User: How can a helical binder cover a site that sets proline-rich loops beside a helix crowded with both positive and negative charges? The target is an SRPBCC family protein from Pseudonocardiaceae.

Target sequence: MTASVNMSSSGDGAQRDTADYQRNTHFDASPEVVFEAITTAAGVAAWWAPATGSGIAGGELRLTMGPPEPLVLHVDVAQPSSKVVWSVLACPFLPDWDGTTITFELRPGQGGGCELAFRHRGLTPQLECYDQCQNGWDHFIPSLGLYAEAGQGNPRGSDADLARREARDRARTASAV

Starting minibinder: MSEREEYRRRNRELYEEYERESLRLERQARAREAGPGSPGALDDEEFEEFLREYRRVLQKFLNFLREARRRLKRQ

A model of the two together, with the target as the first chain:
Amino acid sequence: MTASVNMSSSGDGAQRDTADYQRNTHFDASPEVVFEAITTAAGVAAWWAPATGSGIAGGELRLTMGPPEPLVLHVDVAQPSSKVVWSVLACPFLPDWDGTTITFELRPGQGGGCELAFRHRGLTPQLECYDQCQNGWDHFIPSLGLYAEAGQGNPRGSDADLARREARDRARTASAV
Amino acid sequence: MSEREEYRRRNRELYEEYERESLRLERQARAREAGPGSPGALDDEEFEEFLREYRRVLQKFLNFLREARRRLKRQ
Repeated sequence: MTASVNMSSSGDGAQRDTADYQRNTHFDASPEVVFEAITTAAGVAAWWAPATGSGIAGGELRLTMGPPEPLVLHVDVAQPSSKVVWSVLACPFLPDWDGTTITFELRPGQGGGCELAFRHRGLTPQLECYDQCQNGWDHFIPSLGLYAEAGQGNPRGSDADLARREARDRARTASAV
Repeated sequence: MSEREEYRRRNRELYEEYERESLRLERQARAREAGPGSPGALDDEEFEEFLREYRRVLQKFLNFLREARRRLKRQ
């Protein structure tokens, strides 16, 4: 009963071994609002983690995600209301992120909303960090949506973030042999 | 296991240890903000002992990152 940990390990092995993390979702907020949320340090801080720097094309964002050494992102692309691409220049606490890219593709959705196609190129199931990073993105992409829709995300340090991290920690401790 | 795989495994182990202590620190900050007698809040002596352990875990992780950075710049 308590044996199986995640359902994807056996059934989706080939997909997990080669596929980048992807997430397609709808937000009840315009592409312009979502674009602002991912191209400003204040926006990124509101849904993800404390951030400084510049979110416009050619800029660098620096995020503090616990350890004092920051995640450093270069903004390769920031096409208004349609596309943002970040290259990971340095992620000392998760070195598998170095040289990966993060892409947000935005399109108008129903009712004035936004369709987001999110992809973290290079973040694949065979990486040691994948489970942890998938857990993170499964939380922070919806957090982006909440911020864009209602002005209040669930960034690092929020109640929802702490609850997520506690739940993950309990699950890992309960499955430890 | 390749050198890169061993590095990633060790990085993950140390990061997870740090993350667990970081989570405890954040929970304590919240509990103690609500008042010294609130549920789950450590008293001052317990909190100082926790901080000592937290700093030790953090320093271990930072030392590892520093060594890894030095090896990557070695060309």

Model: It has to bury nonpolar surface while giving nearby charges a partner or access to water. In the starting design, the first helix makes most of the contacts, and the second rests against the target's loops. All structures and binding effects here are computed, with nothing measured.

User: What does R9I together with changes at 16 and 20 do, as R9->I/E16->P/R20->I?

Model: Predicted affinity falls sharply, and no reliable pose emerges. Binder R9 only grazes the target, but E16 pairs with target R168 and R172, and R20 with target D169. The mutations remove those charges, and proline probably distorts the first helix too.

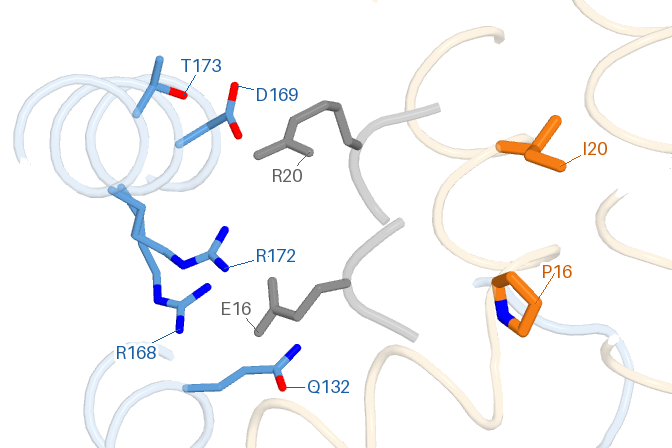
E16->P/R20->I overlaid on the parent pose, with old side chains gray, new ones orange, and target residues including R168, D169 and R172 blue. Dashes in these pictures mark polar contacts in a single prediction; the description keeps to bonds found in a majority of the models.

User: And R20->E alone?

Model: Predicted affinity falls. The pose is uncertain, but replacing arginine with an acid plausibly turns attraction to target D169 into repulsion.

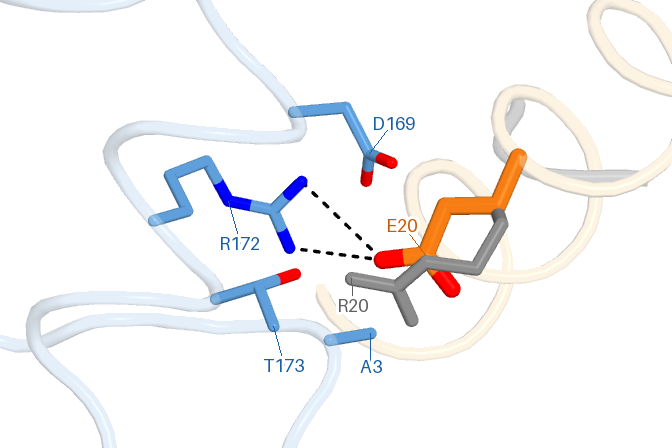
R20->E near target D169, R172 and T173.

User: What about L23->E/R30->Y?

Model: There is a large fall in predicted affinity, with no dependable pose. Binder L23 lies against target L162, R165 and E166, while binder R30 bonds to target D159 and the G157 backbone. Burying an acid or losing that salt bridge could each be costly.

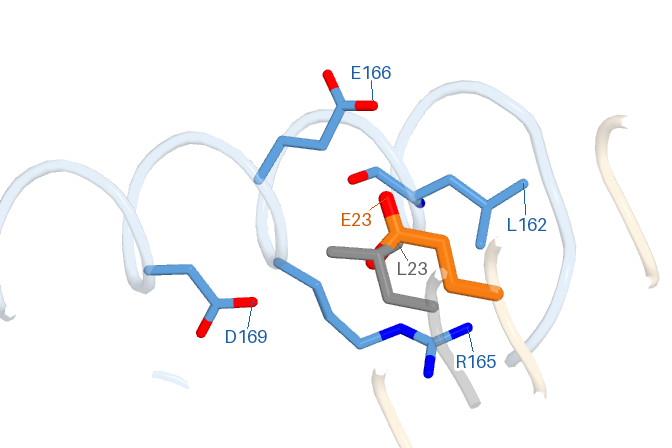
L23->E among target L162, R165 and E166.

User: How does R12->T/E19->K/E26->L fare?

Model: Predicted affinity falls, and the binder's placement is unclear. In the parent sequence, R12 pairs with target E128, E19 with target R165, and E26 with target R156 and R165. Replacing both acids, one with lysine, probably leaves those target arginines poorly compensated.

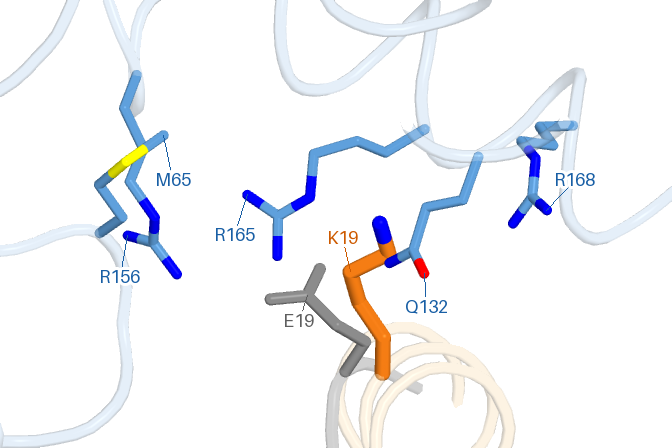
E19->K overlaid on the parent pose near target R156, R165 and R168.

User: And E16->D/L23->Y/R30->Y?

Model: Predicted affinity falls steeply. Without a trustworthy pose, the reasons are guesses: aspartate shortens the reach to target R168 and R172, one tyrosine may crowd target L162, and the other cannot form a salt bridge with target D159.

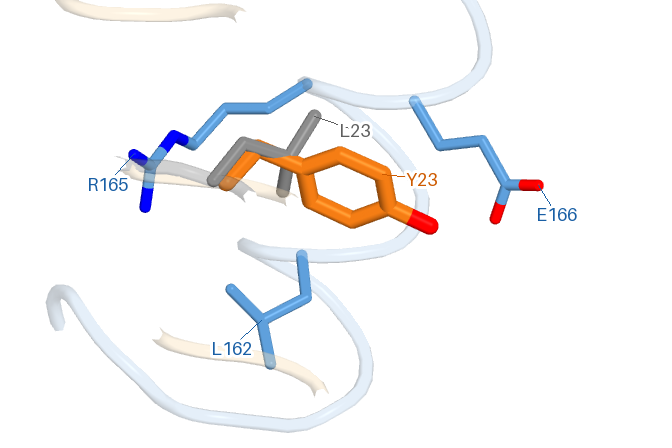
L23->Y beside target L162, R165 and E166.

User: What happens with Y18->L/L23->Y/F61->L?

Model: This variant's predicted affinity falls a long way, and its pose is unresolved. Binder Y18 and second-helix F61 both touch target P67. Aromatic rings stack well on proline, so their loss may matter, as may the added bulk at binder position 23.

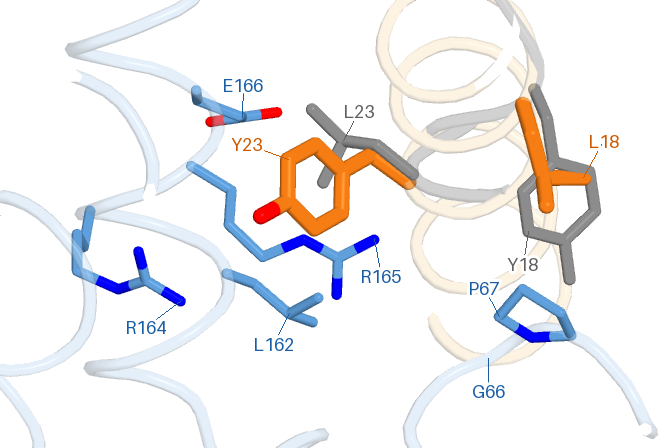
Y18->L/L23->Y overlaid on the parent pose near target G66, P67 and L162.

User: And Y15->Q/L23->F/E26->K?

Model: Predicted affinity again falls sharply, without a reliable pose. Binder Y15 nestles among target P67, F93, L94 and Q132, a mostly nonpolar patch that glutamine probably fills poorly. Lysine also replaces the acid facing target R156 and R165, so the blame cannot be apportioned.

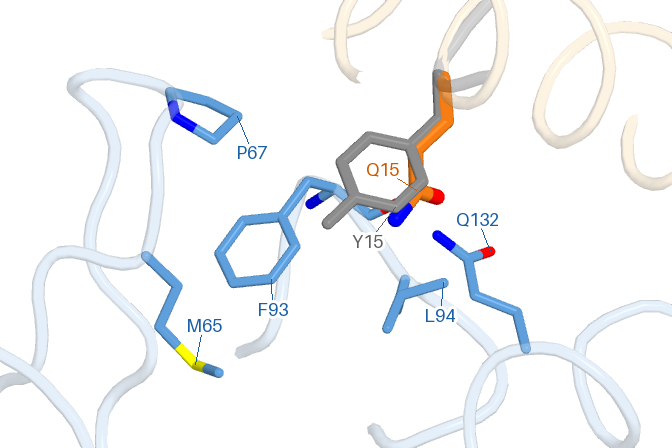
Y15->Q overlaid on the parent pose among target P67, F93, L94 and Q132.

User: What does R12->A do?

Model: Predicted affinity holds about level, and the parent sequence stays. Alanine still touches target E128 but gives up arginine's salt bridge and backbone hydrogen bond there. Relief from repulsion by target R172 may offset that loss.

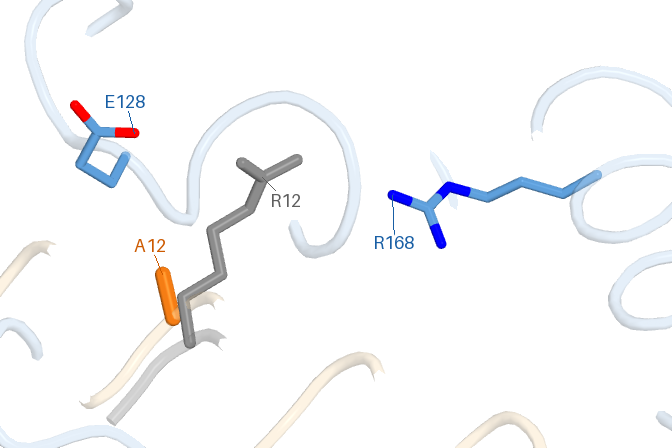
R12->A near target E128 and R168.

User: And Y18->H?

Model: Predicted affinity rises, making this the parent sequence. Histidine stays against target G66 and P67 but loses the hydrogen bond to G66. Binder E19 gains a backbone hydrogen bond with target R165, and binder R12 no longer sits near target R172, yet salt bridges to target R168 and D169 disappear. These mixed changes do not clearly explain the gain.

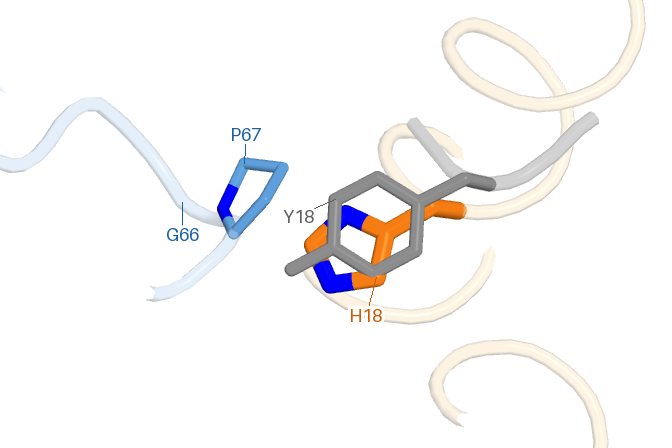
Y18->H beside target G66 and P67.

User: What about R8->Y/N11->L/R27->M?

Model: Predicted affinity falls. The binder's new tyrosine and leucine touch target P95, and its methionine touches target L162. That packing apparently fails to repay the lost salt bridges to target D96 and E166 and the hydrogen bond to the target's P92 backbone.

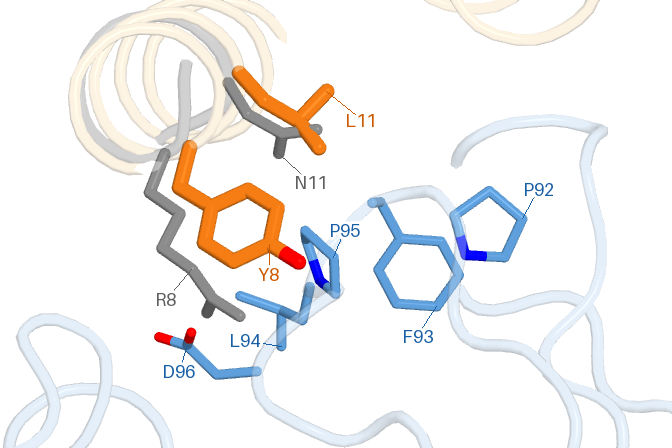
R8->Y/N11->L near target P92, P95 and D96.

User: And E19->I/L23->I/L65->F?

Model: Predicted affinity falls heavily, leaving no convincing pose. Isoleucine cannot replace binder E19's salt bridges to target R156 and R165. The other mutations reshape side chains lying against target L162 and P92 and may contribute.

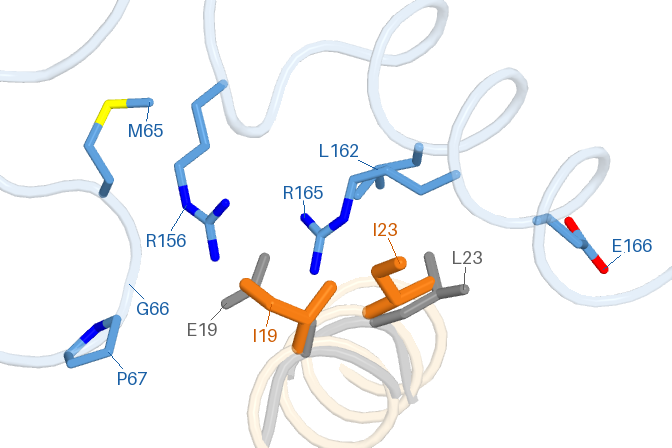
E19->I/L23->I overlaid on the parent pose near target R156, L162 and R165.

User: How about E16->T/E19->K/R27->M?

Model: The fall in predicted affinity is large, and the pose is uncertain. The binder loses its charged partners for target R172, R156, R165 and E166. Every variant so far lacking an acid at binder position 19 does worse, though none isolates that change.

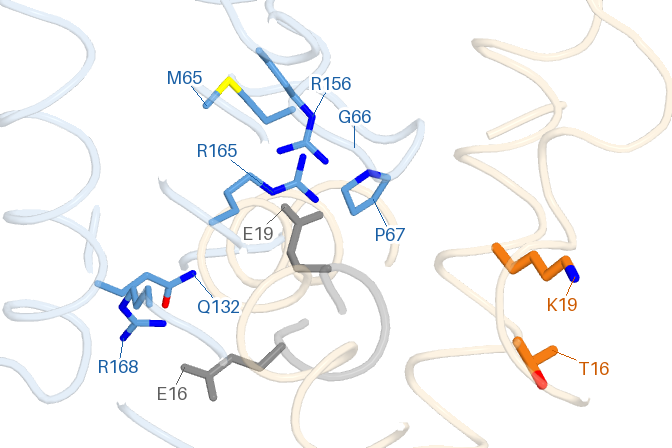
E16->T/E19->K overlaid on the parent pose near target R156, R165 and R168.

User: What does N11->Y/E19->D/L23->V do?

Model: Predicted affinity rises, and all three mutations enter the parent sequence. The pose shifts, with binder position 11 trading target P92 and P95 for a hydrogen bond to target Q132. Aspartate keeps the salt bridge to target R165, and valine keeps leucine's packing partners. Elsewhere, binder R8 leaves its bridge with target D96 and meets E128, while binder Y15 loses target P67 and F93. Shorter side chains of similar chemistry at 19 and 23 may permit this reseating, but no mutation earns sole credit.

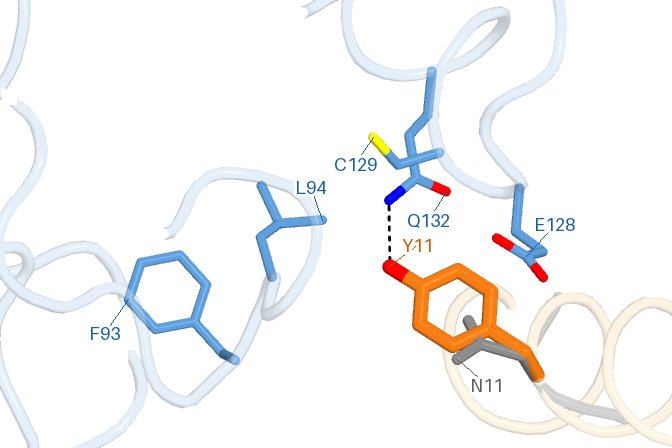
N11->Y near target E128, C129 and Q132, with the old binder overlaid on the new pose.

User: What about R20->E in this background?

Model: Predicted affinity falls here too. Binder R20 pairs with target D169 in the current parent sequence, and glutamate puts like charges together instead. It does bridge to target R172, but binder E16 loses that same partner, suggesting the two acids compete.

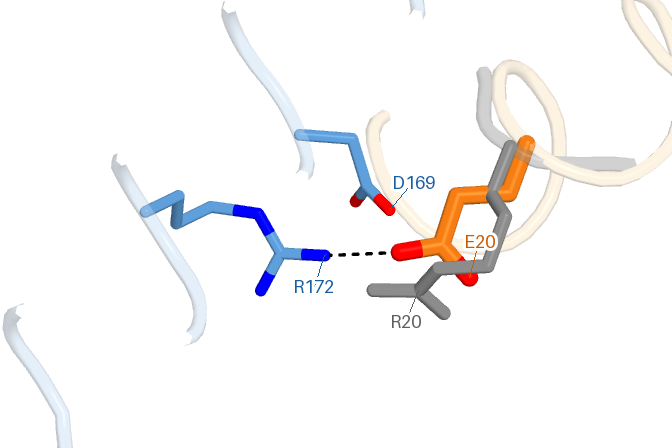
R20->E beside target D169 and R172.

User: And E16->S/H18->Y/R30->K?

Model: This variant's predicted affinity rises, so it becomes the parent sequence. Serine exchanges two salt bridges for a hydrogen bond to target R172, perhaps easing repulsion from target D169. Lysine preserves the bonds to target G157 and D159 and adds packing against L162. Binder S22 and R27 also gain bonds to target R156 and D159, respectively. Tyrosine touches target P67 just as histidine does; since histidine wins the earlier isolated comparison, this reversal may simply be carried along.

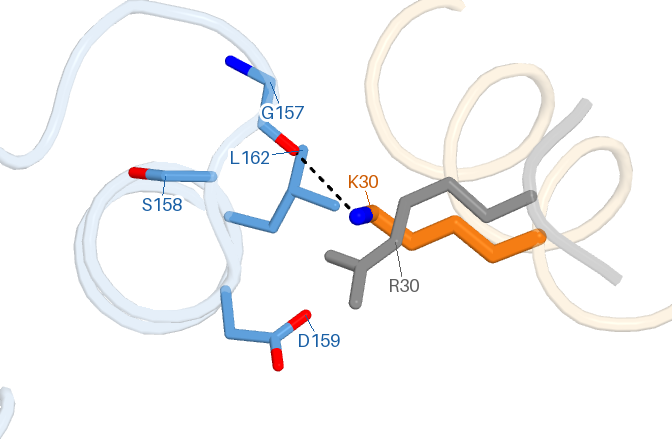
R30->K near target G157, D159 and L162.

User: What happens with Y11->H/S16->T?

Model: Predicted affinity falls. The pose shifts, and binder position 11 leaves target E128 and C129 for F93 and P95. Threonine touches target R172 without serine's hydrogen bond, and binder R4 and Y7 lose target E128. New contacts with the target's loops apparently do not compensate.

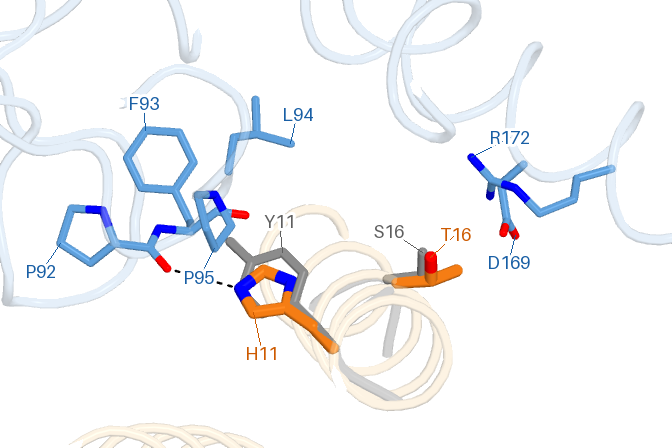
Y11->H/S16->T near target F93, P95 and R172, with the old binder overlaid on the new pose.

User: And F47->R/F64->Q?

Model: Predicted affinity rises, and both mutations are kept. Neither second-helix position holds a stable target contact before or after, so the effect is presumably indirect. Binder L51 and Y54 now meet target P68 and G66, and binder R8 bonds to the target's L127 backbone, although binder R4, Y18 and S22 each lose a contact.

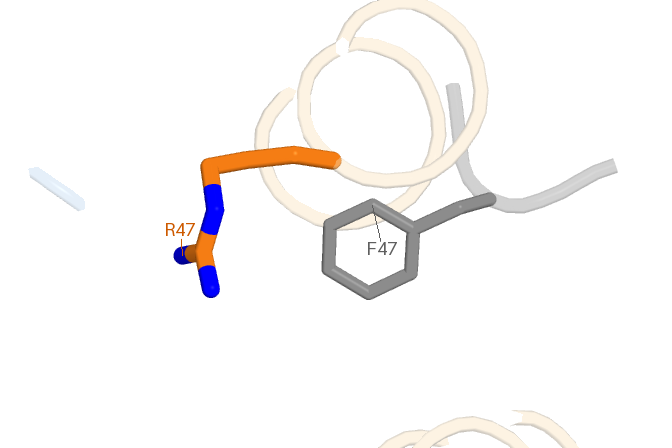
F47->R with the old binder overlaid on the new pose and no target residue near enough to draw.

User: What about S22->G/G35->A/L65->V?

Model: Predicted affinity rises, and this variant becomes the parent sequence. Binder position 22 only brushes target R165 either way, while loop position 35 and second-helix position 65 make no lasting contact. Binder K30 and L62 gain packing against target L162 and P95, respectively, but contacts at the mutated sites leave the improvement unexplained.

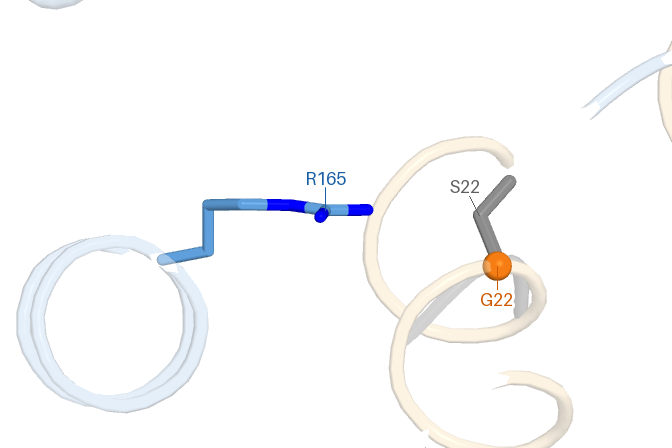
S22->G beside target R165.

User: Which design is best overall?

Model: That last variant, with a confidently modelled interface and predicted affinity far above the start: MSEREEYRRRYRELYSEYDREGVRLERQAKAREAAPGSPGALDDEEREEFLREYRRVLQKFLNQVREARRRLKRQ

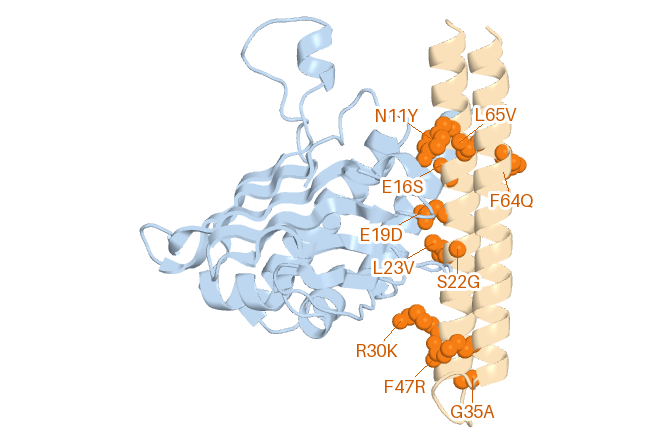
The final complex, with the target pale blue, the binder pale orange and side chains that differ from the start as orange spheres.

User: So what does this target want from a binder?

Model: The predictions favor a first helix that complements the target's charges: acids at binder 19 and 26 for target R165 and R156, and bases at binder 20, 27 and 30 for target D169, E166 and D159, respectively. Among them, the best design sets a compact valine at 23 against target L162 and a small hydrogen-bonding serine at 16 beside target R172.

Binder tyrosines 7, 11 and 15 cover target E128, C129, L94 and Q132, while binder R8 bonds to the loop backbone. On the second helix, L51, Y54, L58 and L62 cover the target's prolines, flanked by salt bridges from binder R55 and R69.

The clearest thing to avoid is an acid at binder 20. With less certainty, because these mutations come in groups, the predictions also disfavor proline within the first helix, aromatic or acidic residues at 23, and losing the ring at 15 or the acids at 19 and 26.